# Shaping a nanobody against a CBS domain protein

An arginine sits on a loop near the start of this target, a CBS domain-containing protein from Gammaproteobacteria. Its side chain offers both a charged tip and a long stem to lean against. Nearby lie a helix bearing acidic and hydrophobic residues and a few short strands.

The target sequence: MHVADIMTTRLATIAMDDRLETIKEIFDQAPFRHLLVVEEGELVGVLTDTDLFQALSPYLGSQTEQLRDVQTLHKRAHQVMTRHPITVSPRMSLQAAASLMLDKGVSCLPVLDNGELVGIVTWKDLLRACINQGCFQG

The starting nanobody, numbered sequentially rather than by an antibody scheme: EVQLVESGGGLVQTGDSLRLSCAASGSEREFDSMAWFRQAPGKQRELVARVFWFGITSYADFAKVRFTISRDTAKQTVYLQMSSLRPEDTAVYYCAVFIGAYRYWGQGTQVTVSS

The two are predicted to dock like this:
């Protein structure tokens, strides 16, 4: 099996200038934890829920909230995203993709086919495929 | 080729409502998201509202209370219901659709809000 067999092709993308406020709205509603940052046909970054949490004030919505805490919502995607994300081809094997995630410490791999963004594969996708193939049966 | 046709713009008075429509055609792939942007004279184009294929919406701050984005997936059409319009809402409103890393734009529809 290859990355193309399990990758997600309906993509949640944002622009570099999207504010963290709108990104938070997406993550508050979505079951996924990664957003692809794109500009003019190119993948320029990946933004995770962890990136968001690290960039936002922990005091947002609290009784001690101040203006500077609210202003963390005004940061832009390009200020917090991972630039030059590690990507894979749709023809990479699932074993190679899983090894790459572990070796590089990443939880998702955007999928490029001849420079075109065609999908994303996550560690949950790999785990689900492994379970469906019976990898835990001995 | 992706084609977008906006409609519903016009001249209205402060406090009025308008509903913009954008019909998308010409794509064999389903859209990942659809959006409305606006551009006032001398200003940069800015996001108004966005809806993803999974139904999640996000809004610019100025739009959260007064505007509602919705879509009809069967017709590949996105709507923007605008209420309590103000002169500062005067702009060309652009429909956009997103497929992968690409964004496609309509030609825009003028909304003018008079005092």
């Amino acid at each position: 099996m290859h990355v193309a067999d399990i990758m997600t092709t309906r993509l949640a993308t944002i622009a570099m200038d999207d504010r963290l406020e709108t990104i938070k709205e997406i993550f508050d509603q979505a079951p996924f934890r990664h957003l692809l940052v794109v500009e003019e046909g190119e993948l320029v970054g990946v933004l995770t829920d962890t990136d968001l949490f690290q960039a936002l004030s922990p005091y947002l919505g609290s009784q001690t909230e101040q203006l500077r805490d609210v202003q963390t919502l005004h940061k832009r995607a390009h200020q917090v995203m991972t630039r030059h994300p590690i990507t894979v081809s749709p023809r990479m094997s699932l074993q190679a993709a899983a090894s790459l995630m572990l070796d590089k410490g990443v939880s998702c791999l955007p999928v490029l086919d001849n420079g075109e963004l065609v999908g994303i594969v996550t560690w949950k996708d790999l785990l689900r495929a492994c379970i469906n193939q019976g990898c835990f049966q001995g | 080729e992706v084609q977008l046709v906006e409609s519903g713009g016009g001249l209205v008075q402060t406090g009025d409502s308008l509903r913009l429509s954008c019909a998308a055609s010409g794509s064999e792939r389903e859209f990942d998201s659809m959006a409305w942007f606006r551009q006032a004279p001398g200003k940069q184009r800015e996001l108004v509202a966005r809806v993803f294929w999974f139904g999640i919406t996000s809004y610019a701050d100025f739009a959260k209370v007064r505007f509602t984005i919705s879509r009809d997936t069967a017709k590949q059409t996105v709507y923007l219901q605008m209420s309590s319009l103000r002169p500062e809402d005067t702009a060309v409103y652009y429909c956009a659709v997103f497929i992968g890393a690409y964004r496609y734009w309509g030609q825009g529809t003028q909304v003018t809000v008079s005092s």

At the outset, the nanobody's CDR1 surrounds that arginine, R10. CDR2 stretches from there to the target's helix, and CDR3 rests on the strands around target G41. All structures here are computed, and each effect on binding is a model's judgment of the interface, not a measurement. Mutations are always in the nanobody, and each mutant is compared with the working design, the best so far.

Mutant 1. R50E, in CDR2, is predicted to impair binding severely. R50 forms a salt bridge with target D18, and with glutamate in its place the model cannot settle on a bound arrangement. The likely reason is that an attraction has become a repulsion between acids. R50 stays.

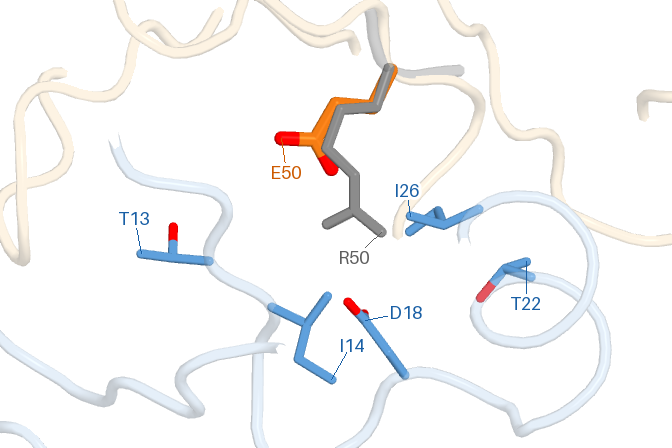
R50E near target I14, D18 and T22, with the old side chain in gray, the new one in orange and target residues in blue. In every panel, a dashed line is a polar contact in that particular model; the discussion ignores those that don't recur across predictions.

Mutant 2. E30P in CDR1, with I56V and S58D in CDR2, scores above the starting design. P30 gives up a salt bridge to target R10 and rests against it instead. The smaller V56 touches the target's I26 and Q29 rather than Q29 and A30. Where serine only grazed the helix, D58 hydrogen bonds to target T22, despite lying near the acidic D18. Binder F54 also reaches target I26. A snugger fit on the helix may explain the gain, though no mutation is tested alone. All three enter the working design.

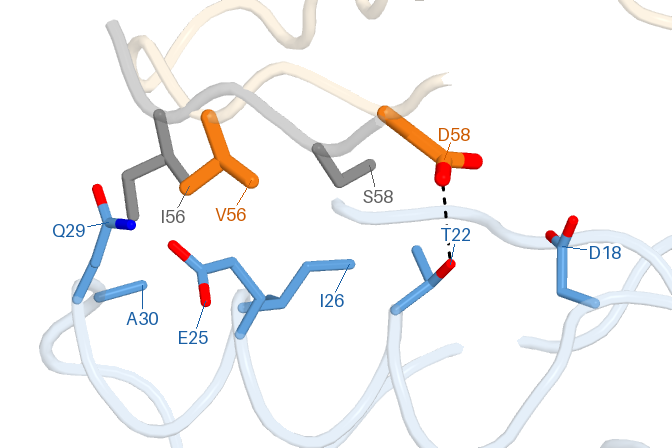
I56V and S58D beside target D18, T22, I26 and Q29.

Mutant 3. Combining F31I and S33A in CDR1 with D58N leaves predicted binding about level. Position 31 holds target R10 through a backbone hydrogen bond, which isoleucine preserves, and position 33 has no lasting contact either way. N58 removes the like charge near target D18 but loses the hydrogen bond to T22, so these effects may cancel. The working design is unchanged.

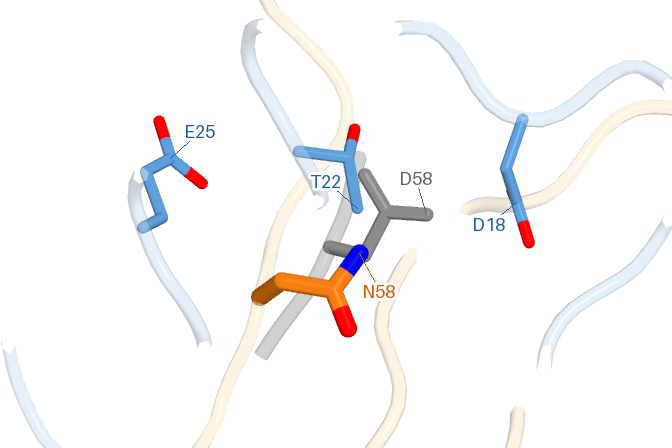
D58N with target D18, T22 and E25.

Mutant 4. F31Y with the CDR2 mutation F52V scores far below the working design. Y31 keeps the backbone bond to target R10. The ring of F52, however, lies on target I14 and I26, and valine loses touch with both. Binder F54 also slips off target A12 and I26. A gap in this hydrophobic patch is the likeliest cause, although F31Y may contribute. Neither is kept.

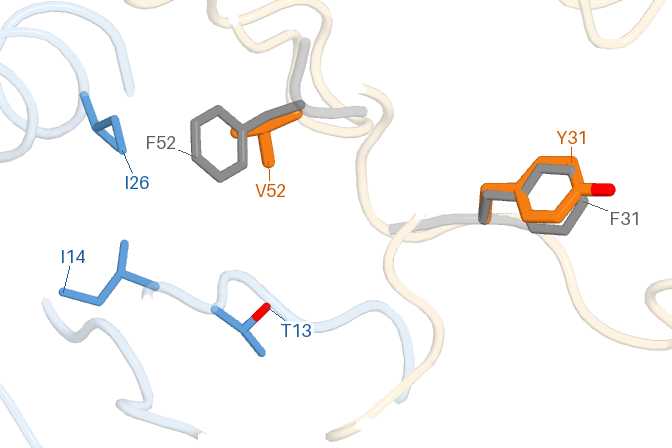
F52V and F31Y, shown with target T13, I14 and I26.

Mutant 5. P30Y makes no appreciable difference to the prediction. Tyrosine leans on target R10 just as proline does, suggesting that quite different rings can do this job. Proline remains.

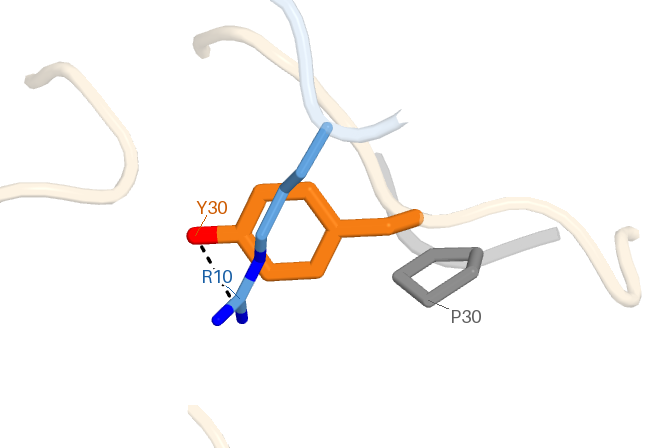
P30Y next to target R10.

Mutant 6. D32F in CDR1, D58S and the CDR3 mutation Y102G are together expected to hurt binding. Binder D32 makes a salt bridge to target R10 and a hydrogen bond to the L11 backbone. Phenylalanine trades these for packing on the target's A12, T13 and F32, while binder F31 and W53 lose their hydrogen bonds to the loop. S58 drops the bond to target T22, and G102 leaves target G41 and E116. The new packing apparently cannot cover so many losses, and the mutant is set aside.

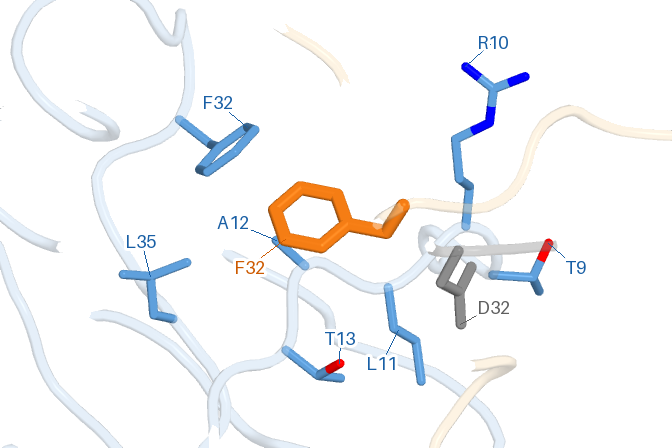
D32F among target R10, L11, A12, T13 and F32.

Mutant 7. R50Y, F52K and G100W score far below the working design, and no reliable complex emerges. Tyrosine cannot form the salt bridge to target D18, and lysine brings charge to the greasy patch at I14 and I26. In CDR3, tryptophan adds bulk where glycine skims target L11, T13 and V38. Any of these could be responsible, and none goes forward.

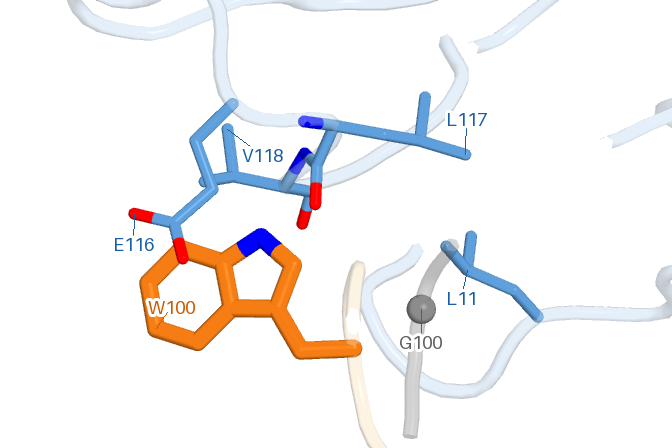
G100W laid onto the earlier design's pose, near target L11, E116, L117 and V118.

Mutant 8. F31M, W53A and F54L are predicted to weaken binding sharply. M31 no longer makes the backbone bond to target R10. In CDR2, A53 gives up tryptophan's packing on R10 and its hydrogen bond to the target's L11 backbone. L54 still touches target F32 and picks up A30, but lets go of A12 and I26. Shrinking these aromatics plausibly loosens the hold on both loop and helix. The working design stands.

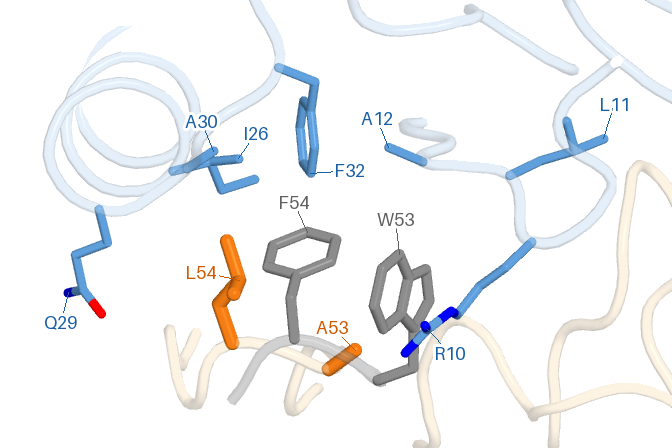
F54L and W53A with target R10, L11, A12, I26, A30 and F32.

Mutant 9. D32N on its own is predicted to improve binding. Asparagine sacrifices the salt bridge to target R10 and the bond to the L11 backbone, but still packs on L11 and now hydrogen bonds to T13. Meanwhile, binder R29 switches from the target's T9 backbone to a salt bridge with E116. A neutral amide, which can both donate and accept hydrogen bonds, may suit this spot better than a charge. N32 joins the working design.

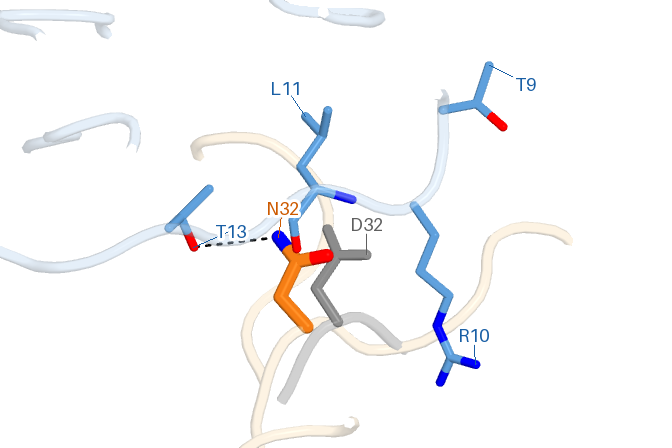
D32N beside target R10, L11 and T13.

Mutant 10. F98G and Y102N, both in CDR3, are expected to help. Position 98 makes no sustained contact before or after, and N102 only brushes target G41, where tyrosine packed. The contacts do not explain the gain. Both mutations are carried forward.

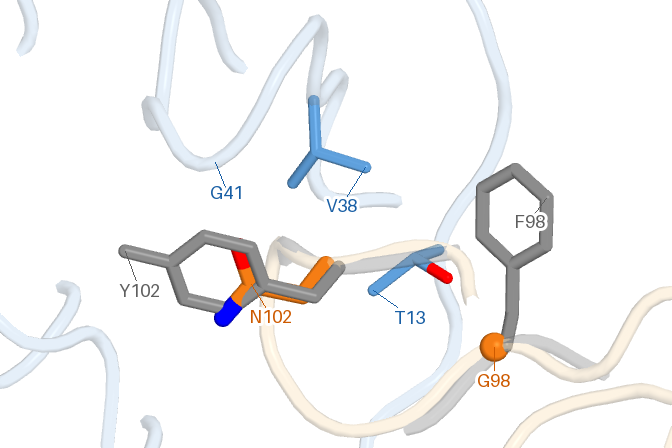
Y102N and F98G, shown with target T13, V38 and G41.

Mutant 11. R29F in CDR1, along with F31I and D58N, scores below the working design. Phenylalanine loses R29's salt bridge to target E116 and its hydrogen bond to the L117 backbone. I31 keeps its backbone bond, while N58 again lacks the hydrogen bond to target T22. Those two were tolerated in mutant 3, so suspicion falls on R29F, though the background differs. None is adopted.

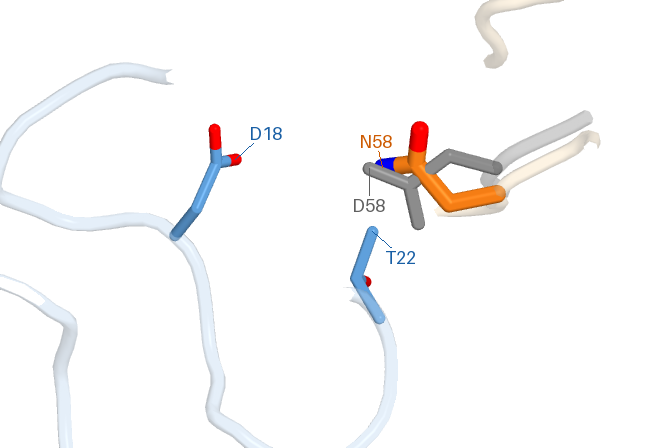
D58N near target D18 and T22.

Mutant 12. P30F with F54E is expected to hurt badly, and the model finds no convincing way to dock the mutant. Position 30 has already accepted an aromatic ring, which points toward F54E. Glutamate would put a charge where phenylalanine nestles among the target's A12, I26 and F32. Both are discarded.

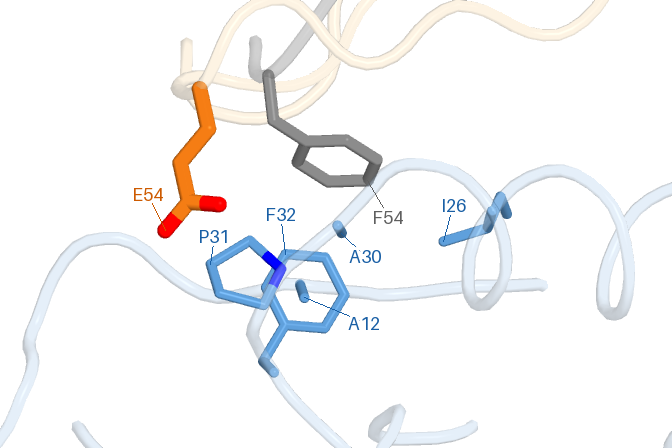
F54E with target A12, I26, A30 and F32.

Mutant 13. The CDR3 pair A101G and N102D is predicted to impair binding. A101 fits against target V38, G41, E42 and L117, with a backbone hydrogen bond to G41. Glycine loses that bond and makes only glancing contact. D102 also brings a negative charge close to target E116. Either could account for the drop, and neither is kept.

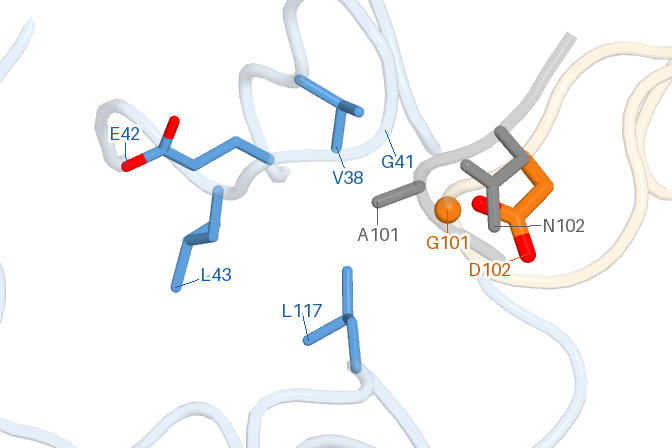
A101G and N102D beside target V38, G41, E42 and L117.

Mutant 14. W53Y scores about even with the working design. Tyrosine still packs on target R10 and hydrogen bonds to the loop's backbone, now at R10 instead of L11. An aromatic with a hydrogen bond donor seems sufficient here. Tryptophan stays.

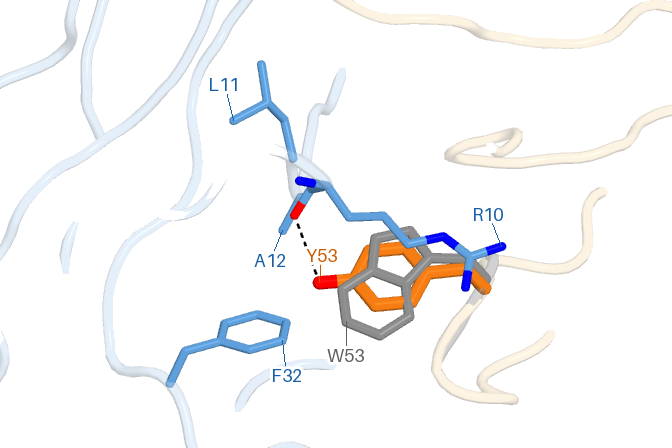
W53Y against target R10, L11 and A12.

Mutant 15. R50L with F54Y scores far below the working design, with no trustworthy placement on the target. Leucine cannot pair with target D18, and tyrosine adds a hydroxyl to the hydrophobic patch at A12, I26 and F32. Earlier results make the loss of R50 a strong suspect, leaving the effect of F54Y uncertain. Neither is retained.

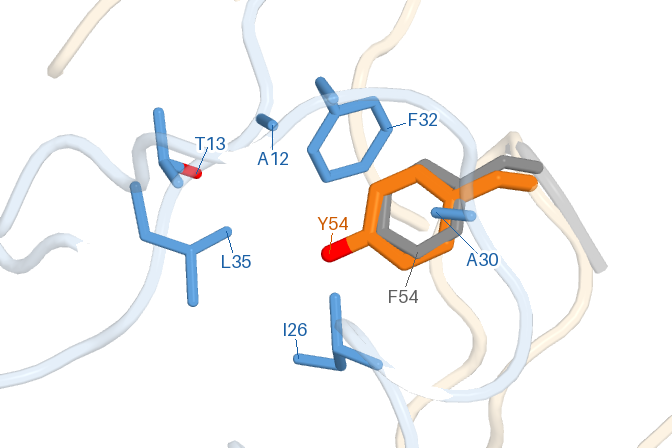
F54Y among target A12, I26, F32 and L35.

The best design overall is mutant 10, which carries E30P, D32N, I56V, S58D, F98G and Y102N. It scores far above the start, and its interface is modelled with confidence.

Its sequence: EVQLVESGGGLVQTGDSLRLSCAASGSERPFNSMAWFRQAPGKQRELVARVFWFGVTDYADFAKVRFTISRDTAKQTVYLQMSSLRPEDTAVYYCAVGIGANRYWGQGTQVTVSS

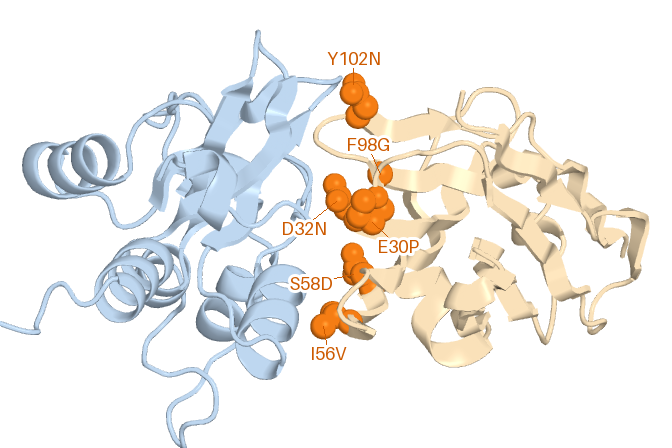
The final complex, with the target in pale blue, the nanobody in pale orange and side chains that differ from the start as orange spheres.

So what does this target want? The predictions favor a binder with arginine at 50 to meet target D18, and phenylalanines at 52 and 54 to cover target A12, I14, I26 and F32. Around target R10, they favor packing and backbone hydrogen bonds, with no need for a salt bridge. That means proline or tyrosine at binder position 30, asparagine at 32, and tryptophan or tyrosine at 53. On the strands, binder R29 pairs with target E116 and A101 fits closely at G41. V56 and D58 on the helix, like G98 and N102, are supported only as parts of combinations.

The clearest thing to avoid is an acid at binder position 50. Combined mutations also argue against other replacements for R50, smaller or charged residues at 52 and 54, stripping 53 or 101 of their bulk, and an acid at 102 near target E116.